# Fitting a nanobody to a CBS domain-containing protein

This site on a CBS domain-containing protein places hydrophobic helical surface beside a cluster of acidic side chains, with basic residues close by. A binder has to cover the nonpolar patch while offering partners to the charged and backbone groups it takes out of water. All structures and binding outcomes here are computed, not measured.

Target sequence: MEDVSGVSNTKATKAKKVHIIHSKRRLLMLQRKEELSHNIRYISKVPVSLVMDTEFLTLHPSDSLSKLVQELRGEESSAVVIDGEGKLLGFVTMKDLLNFFAPPKRYSIVGLDLLKRYSINRASRVEDIMVKKPITIHVDENLGRAIQIMLETGKHHLPVVDDENRVHGVLEVKDIIRLIRIVSY

Starting nanobody: QVQLQESGGGLVQPGGSLRLSCAASGFTISDYNIYWVRQAPEKGLEWVSTIAAGDGRPYYADSVKGRFTVSRDNAKNTLYLQMNSLKPEDAAQYYCAKLPRNRKSDEPDYRGQGTQVTVSS

Folding the sequences together gives this model.
């Protein structure tokens, strides 16, 4: 059981002003969750292929980390990693890149050479940081299934593949939200 | 600047037909996926049909498949929804809507004002 507001409300509290503000904020979050659930139910049959981004960034596992950093800029937030036949080998997001650069906590004061070895190496390749078995969705699936996967896994990006594991696009949470926004006007 | 104008709604008997139009201005209709959605009283919005950018491949919700046909006239920059074998449950306000082509576009989402379809004897 999960609370959409992210607030654990296992105990009821009756502090006058603080309770009123907390209760009102919680009610607003529940109302928005109900609106979203309702609208998702009505759009759940929309094919993933109509909403996905078909202009996604592609990389190969042997591409340098430097190329990855240069390509993941501006509007690009993710990249699919493919083989020579266009089949999915992995997936990389900006978050994965940031995690790779993060210094180890116990080496934050010392170990500058160690930090360079683990955080960034110009000779490193895309395959060293990519998610090698990313969670995907089939190109024939609908948004209802995509939303279920995103909620169950916490993933905000889903590579879209066919039966031969070829990449057709990338679906992001914000692609779905744009469609929901239309129905909320 | 960008506008979508629905028309063609009206009163029809069960089993009858209507043709809705969605006239677009300020953009080229064939560059975008254009959605037909509908809203009945006391219900949320329901996806009805989409015509894909480029080749114009049509998509339909199960509830209307076989009865509705979406089409596009690029010369008139207009989308159509041919609705045959209408049922009482098809009665709704019908809207056409445009989403940005991709995530890199600064273009806003647009939805028309809608056109009312009433199905009754």
């Amino acid at each position: 059981m999960e609370d959409v507001s992210g607030v654990s409300n296992t105990k009821a509290t009756k502090a006058k002003k603080v309770h009123i503000i907390h209760s009102k904020r919680r009610l607003l979050m529940l109302q928005r969750k109900e609106e979203l659930s309702h609208n998702i139910r009505y759009i759940s049959k929309v094919p993933v292929s109509l909403v996905m981004d078909t202009e996604f960034l592609t990389l190969h596992p042997s591409d340098s980390l430097s190329k990855l950093v240069q390509e993941l800029r501006g509007e690009e937030s993710s990249a699919v990693v493919i083989d020579g036949e266009g089949k999915l080998l992995g997936f990389v997001t900006m978050k994965d890149l940031l995690n790779f650069f993060a210094p180890p906590k116990r080496y934050s004061i010392v170990g500058l050479d160690l930090l360079k070895r683990y955080s960034i190496n110009r000779a490193s390749r895309v395959e060293d940081i990519m998610v090698k078995k990313p969670i995907t969705i089939h190109v024939d699936e609908n948004l209802g299934r995509a939303i279920q996967i995103m909620l169950e896994t916490g993933k905000h990006h889903l590579p879209v593949v066919d039966d031969e594991n070829r990449v057709h696009g990338v679906l992001e949470v914000k692609d779905i939200i744009r469609l929901i926004r239309i129905v909320s006007y | 600047q960008v506008q979508l104008q629905e028309s063609g709604g009206g009163l029809v008997q069960p089993g009858g037909s209507l043709r809705l139009s969605c006239a677009a201005s300020g953009f080229t209709i064939s560059d975008y996926n254009i959605y037909w959605v509908r809203q009945a009283p006391e219900k949320g919005l329901e996806w009805v049909s989409t015509i894909a950018a480029g080749d114009g491949r049509p998509y339909y919700a199960d509830s209307v498949k076989g009865r509705f046909t979406v089409s596009r006239d690029n010369a008139k920059n207009t989308l159509y929804l041919q609705m045959n074998s209408l049922k009482p449950e098809d009665a709704a306000q019908y809207y056409c809507a445009k989403l940005p082509r991709n995530r890199k576009s600064d273009e806003p989402d647009y939805r028309g004002q809608g056109t009312q379809v009433t199905v009754s004897s």

Numbering runs sequentially along each chain, without an antibody scheme. At the start, the binder's first two complementarity-determining regions, CDR1 and CDR2, meet target Leu50. Its framework lies against target Tyr42, Pro47 and Val183, and CDR3 reaches from the acidic cluster to the helix bearing target Arg178. Each mutant is made from the baseline, the best design so far, and compared with it.

## 1. Arginine 103 to glutamine, lysine 104 to histidine

With arginine 103 changed to glutamine and lysine 104 to histidine in CDR3, predicted affinity falls. In the baseline, Arg103 forms salt bridges with target Asp53, Glu172 and Asp175, and Lys104 forms one with target Glu76. The mutant cannot be placed reliably. Lost positive charge is a likely cause, though the two substitutions cannot be judged separately.

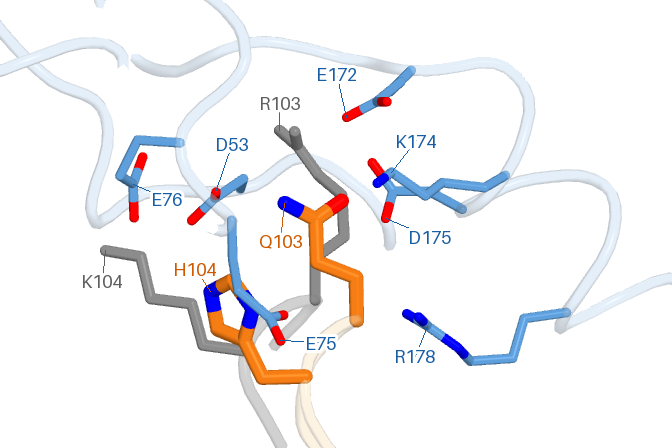
Arginine 103 to glutamine and lysine 104 to histidine, with old side chains in gray, new ones in orange and target residues, including Asp53, Glu76, Glu172 and Asp175, in blue. In every panel, a dashed line is a polar contact in that particular model; the discussion ignores those that don't recur across predictions.

## 2. Aspartate 106 to glutamate

Changing aspartate 106 to glutamate leaves predicted affinity about the same. Neither side chain holds a steady target contact from this CDR3 position, so an extra methylene with the same charge plausibly matters little. A few contacts shift elsewhere, and the starting design remains the baseline.

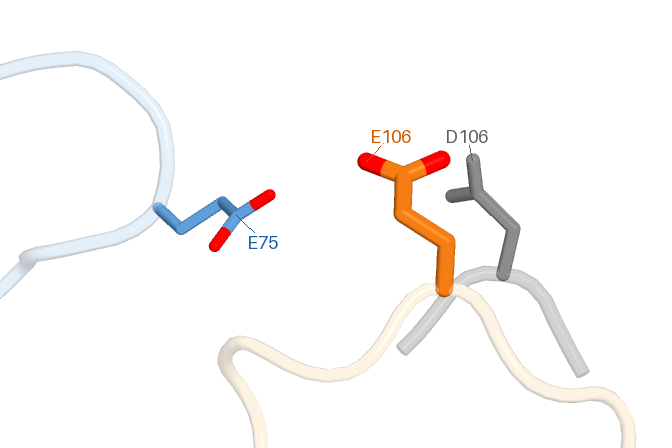
Aspartate 106 to glutamate, shown with target Glu75.

## 3. Leucine 99 to aspartate, serine 105 to aspartate

Computed binding goes down when leucine 99 and serine 105, both in CDR3, become aspartate. Leu99 rests against target Arg178, Leu179 and Ile182, whereas Ser105 only grazes that arginine. No dependable bound structure emerges for the mutant. A carboxylate may be costly to bury in the largely nonpolar surroundings of position 99, but the other substitution could contribute.

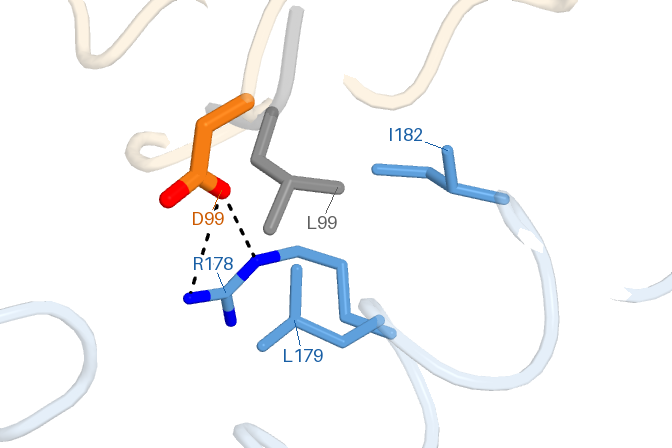
Leucine 99 to aspartate, with target Arg178, Leu179 and Ile182.

## 4. Tyrosine 59 to isoleucine

The predicted effect of tyrosine 59 to isoleucine, in CDR2, is negative. The tyrosine lies against target Pro47 and Leu50, and aromatic faces often stack well with proline. The mutant's placement is uncertain, but a shorter, branched side chain probably cannot cover the same surface, despite being hydrophobic.

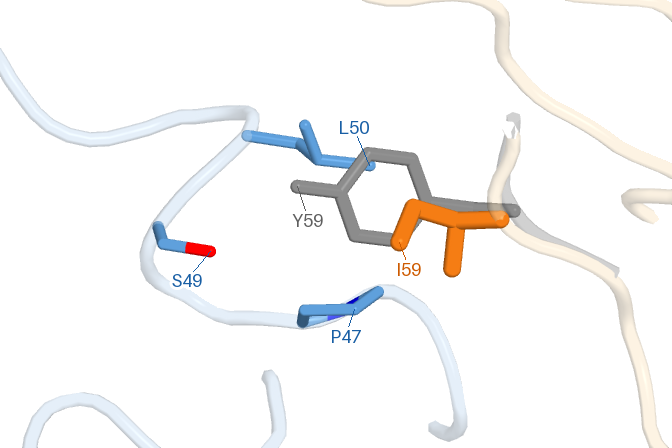
Tyrosine 59 to isoleucine, with target Pro47, Ser49 and Leu50.

## 5. Threonine 50 to glutamate, arginine 103 to serine

Predicted affinity is lower with threonine 50 changed to glutamate and arginine 103 to serine. Binder Thr50, in CDR2, touches target Leu50, so glutamate would bring a charge beside a hydrocarbon. Serine has neither the charge nor the reach to replace the salt bridges of Arg103. Either could explain the result, and the new contacts are too uncertain to decide.

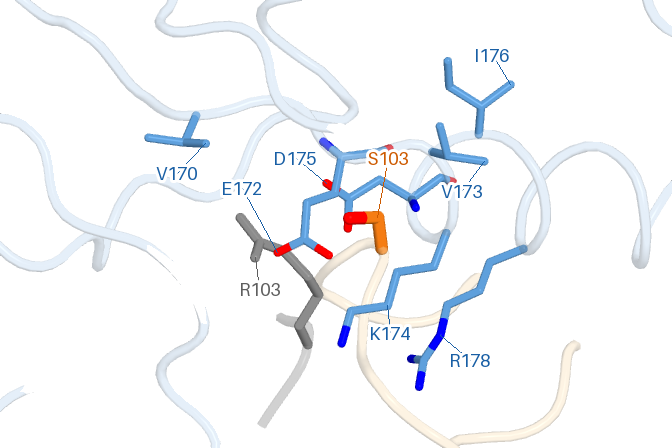
Arginine 103 to serine, overlaid on the baseline's pose, with target Glu172, Lys174 and Asp175.

## 6. Leucine 99 to tyrosine, arginine 101 to proline

Leucine 99 goes to tyrosine and arginine 101 to proline in CDR3, and predicted affinity rises. This mutant becomes the baseline. Tyr99 keeps the contacts with target Arg178, Leu179 and Ile182, reaches target Val51, and hydrogen-bonds to the target backbone at Val51 and Asp175. Its ring supplies nonpolar surface while its hydroxyl offers a polar partner.

Arg101 has no steady contact, whereas the backbone of Pro101 hydrogen-bonds to target Thr54. Proline may also stiffen the loop in a useful shape. Both positions gain interactions, so neither can take sole credit.

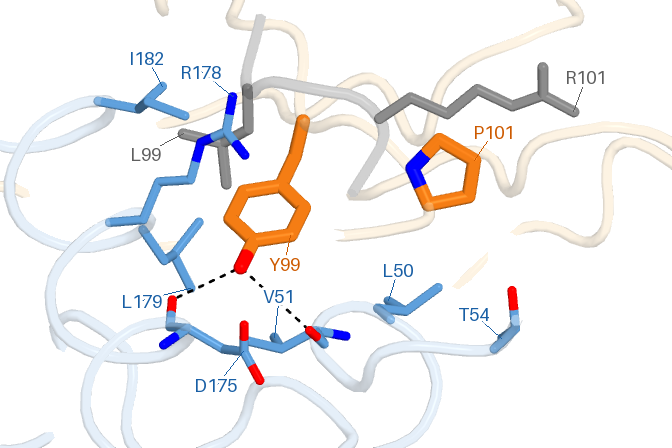
Leucine 99 to tyrosine and arginine 101 to proline, with target Val51, Thr54, Asp175, Arg178, Leu179 and Ile182.

## 7. Lysine 104 to proline, aspartate 109 to lysine

Combining lysine 104 to proline with aspartate 109 to lysine sends computed binding sharply down. In the baseline's CDR3, Lys104 pairs with target Glu76 and hydrogen-bonds to the backbone of target Glu55, while Asp109 pairs with target Arg178. The mutant has no trustworthy pose. Proline removes a charge and constrains the backbone, and Lys109 could repel the target arginine, so both are plausible causes.

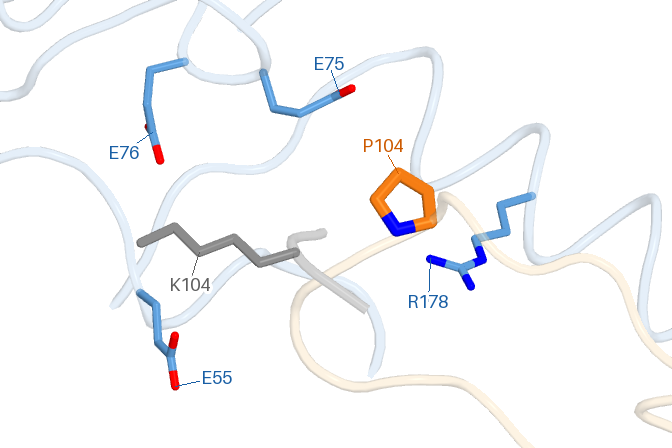
Lysine 104 to proline, overlaid on the baseline's pose, with target Glu55, Glu75, Glu76 and Arg178.

## 8. Asparagine 33 to phenylalanine

Predicted affinity is far lower after changing asparagine 33 to phenylalanine in CDR1. Asn33 hydrogen-bonds to the backbone of target Leu50. A phenyl ring cannot make that bond and may be too bulky for the space, although the mutant is not placed well enough to confirm a clash.

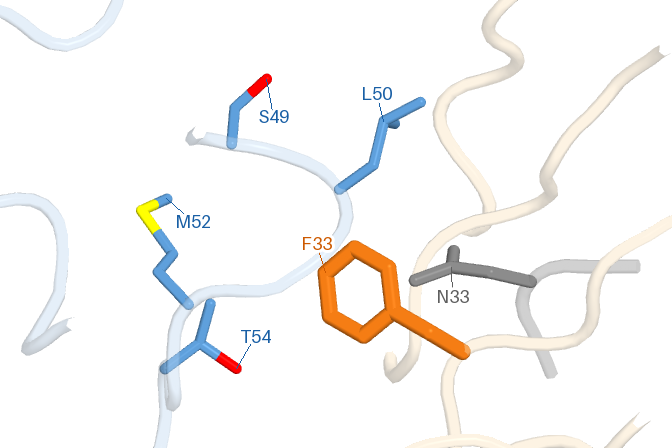
Asparagine 33 to phenylalanine, with target Ser49, Leu50, Met52 and Thr54.

## 9. Alanine 52 to leucine

Alanine 52 to leucine, in CDR2, has a strongly negative predicted effect. The alanine just brushes target Leu50, and the new leucine's position is unresolved. The contacts do not explain so large a loss. Crowding is one possibility, since a light contact need not mean there is spare room.

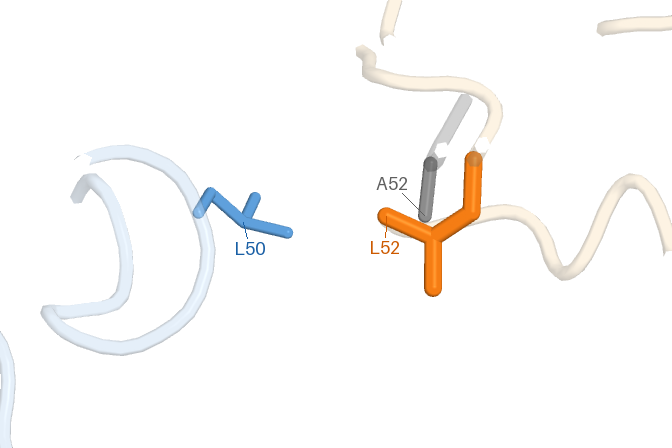
Alanine 52 to leucine, shown with target Leu50.

## 10. Asparagine 102 to serine

Computed binding goes up on changing asparagine 102 to serine, and this CDR3 substitution is carried forward. The baseline asparagine simply touches target Glu55. Serine keeps that contact and adds a hydrogen bond, suggesting that its short side chain suits the spacing. The backbone of binder Arg103 also gains a hydrogen bond to target Asp53, although binder Lys104 loses its bonds to target Glu55 and Glu76.

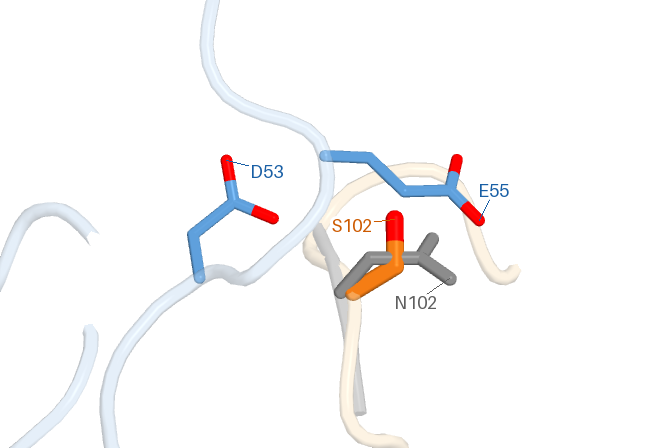
Asparagine 102 to serine, with target Asp53 and Glu55.

## 11. Arginine 103 to histidine

For arginine 103 to histidine, predicted affinity is lower. Histidine hydrogen-bonds to target Glu172 and Asp175, but loses the arginine's salt bridges and its bond to the backbone of target Val170. Neighboring binder residues change partners, with Ser102 moving its hydrogen bond from target Glu55 to Asp53. A shorter, mostly neutral side chain seems a poorer match for this concentration of negative charge.

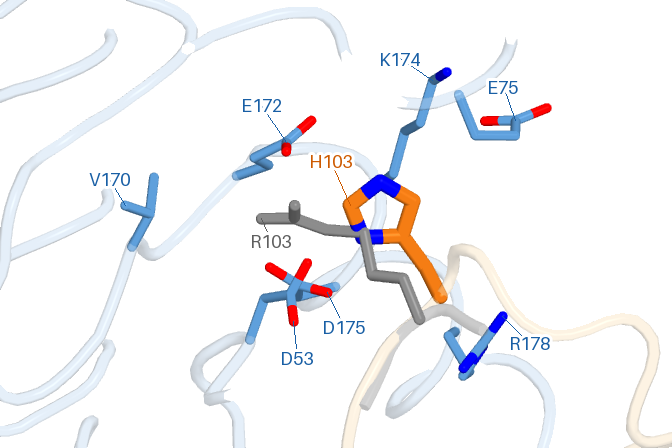
Arginine 103 to histidine, with target Asp53, Val170, Glu172 and Asp175.

## 12. Tyrosine 99 to lysine, serine 102 to isoleucine

Changing tyrosine 99 to lysine and serine 102 to isoleucine makes predicted affinity fall steeply. With no credible model of this complex, the explanation rests on what is removed. Lysine replaces the ring beside target Val51, Leu179 and Ile182 and would put positive charge near target Arg178. Isoleucine lacks the hydroxyl that bonds to target Glu55. Their shares of the loss are unknown.

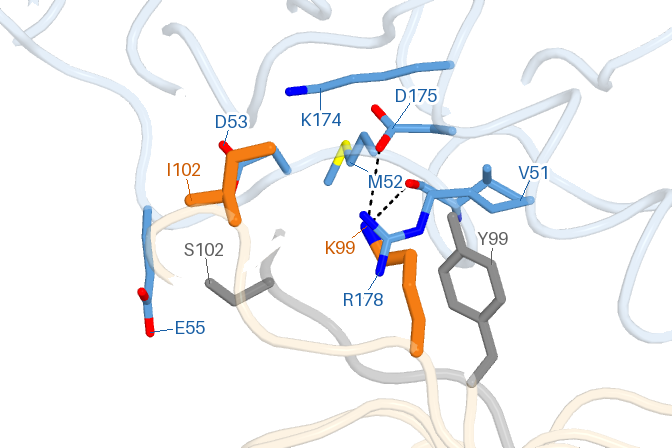
Tyrosine 99 to lysine and serine 102 to isoleucine, with target Val51, Glu55, Asp175 and Arg178.

## 13. Glutamate 107 to aspartate

Predicted affinity is much higher with glutamate 107 changed to aspartate, giving a new baseline. Either residue at this CDR3 position makes only glancing contact with target Arg178. Elsewhere, binder Lys104 regains its salt bridge to target Glu76, and binder Gly44 loses a hydrogen bond to target His38. The shorter side chain may help the loop settle, but the contacts do not account for the size of the gain.

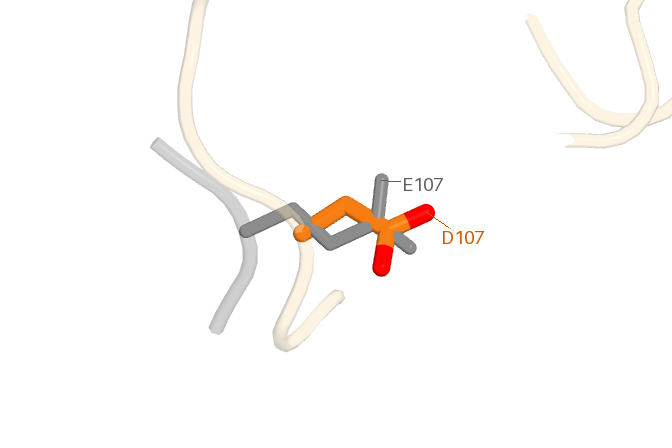
Glutamate 107 to aspartate, with no target residue near enough to draw.

## 14. Threonine 50 to valine, aspartate 109 to phenylalanine

Together, threonine 50 to valine and aspartate 109 to phenylalanine have a large negative predicted effect. Binder Val50 still touches target Leu50. Phe109 stays against target Ile182 but loses the contact and salt bridge with target Arg178. Hydrogen bonds from binder Tyr99 and Pro101 to the target backbone at Val51 and Thr54 also disappear. The lost charge pair is a plausible cause, though neither substitution is tested alone.

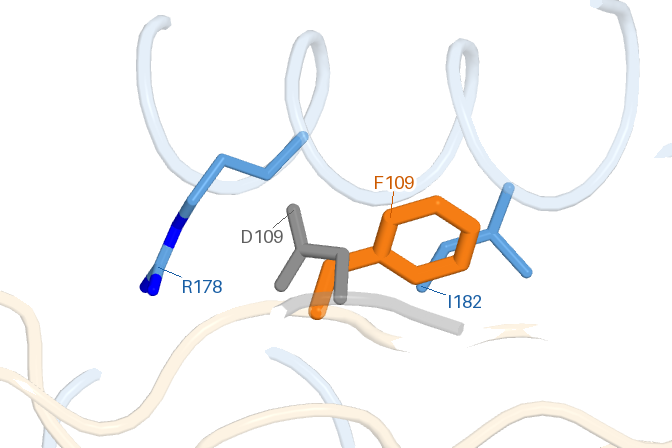
Aspartate 109 to phenylalanine, with target Arg178 and Ile182.

## 15. Arginine 103 to lysine

On changing arginine 103 to lysine, computed binding goes down a long way. Lysine keeps the salt bridge to target Asp53 and finds target Glu76, but gives up target Glu172, Asp175 and the Val170 backbone. Positive charge alone appears insufficient. Arginine's flat guanidinium group can donate hydrogen bonds across a wider span than lysine's compact ammonium group.

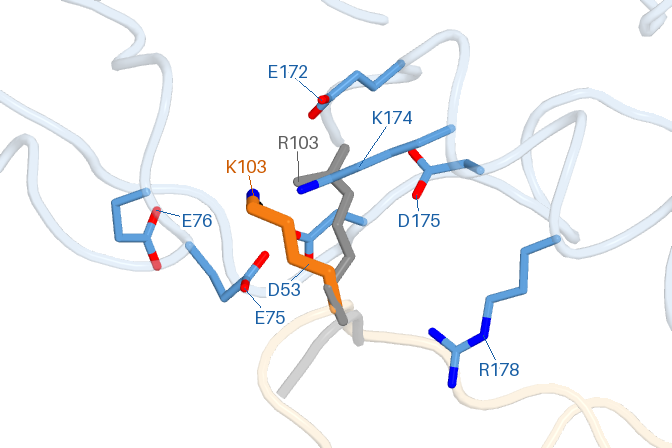
Arginine 103 to lysine, with target Asp53, Glu76, Glu172 and Asp175.

## The resulting design

The best design is mutant 13, which carries leucine 99 to tyrosine, arginine 101 to proline, asparagine 102 to serine and glutamate 107 to aspartate. Its predicted affinity is far higher than that of the starting nanobody, and its interface is modelled with confidence.

Final sequence: QVQLQESGGGLVQPGGSLRLSCAASGFTISDYNIYWVRQAPEKGLEWVSTIAAGDGRPYYADSVKGRFTVSRDNAKNTLYLQMNSLKPEDAAQYYCAKYPPSRKSDDPDYRGQGTQVTVSS

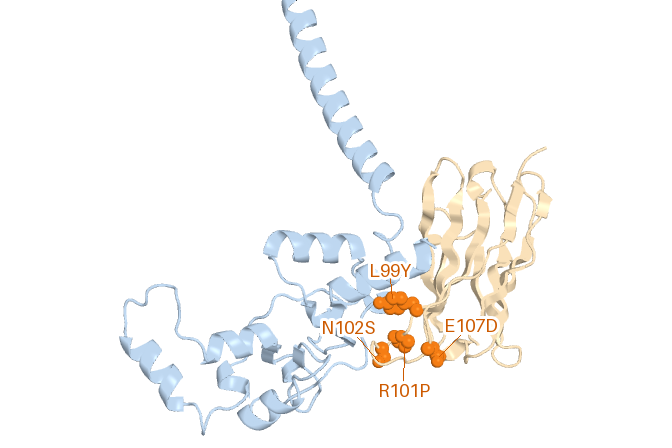
The whole final complex, with the target in pale blue, the binder in pale orange and side chains that differ from the start as orange spheres.

## What this target wants from a binder

At the charged part of the site, the predictions favor arginine at binder position 103, spanning target Asp53, Glu172 and Asp175. Every mutant that replaces it has lower predicted affinity. They also favor a small hydrogen-bond donor at 102 for target Glu55 and, for unclear reasons, aspartate over glutamate at 107. Keeping Asp109 opposite target Arg178 is favored too, though only paired substitutions support this.

Over the nonpolar surface, the predictions favor aromatic residues: binder Tyr59 against target Pro47 and Leu50, and Tyr99, introduced together with Pro101, between target Val51 and the Arg178 helix. Framework Leu45, Trp47 and Arg111 extend the modelled interface but are untested.

The predictions argue against bulky replacements for binder Asn33 and Ala52 and, less directly, against charges at binder positions 50 and 99, which face mostly hydrophobic surface.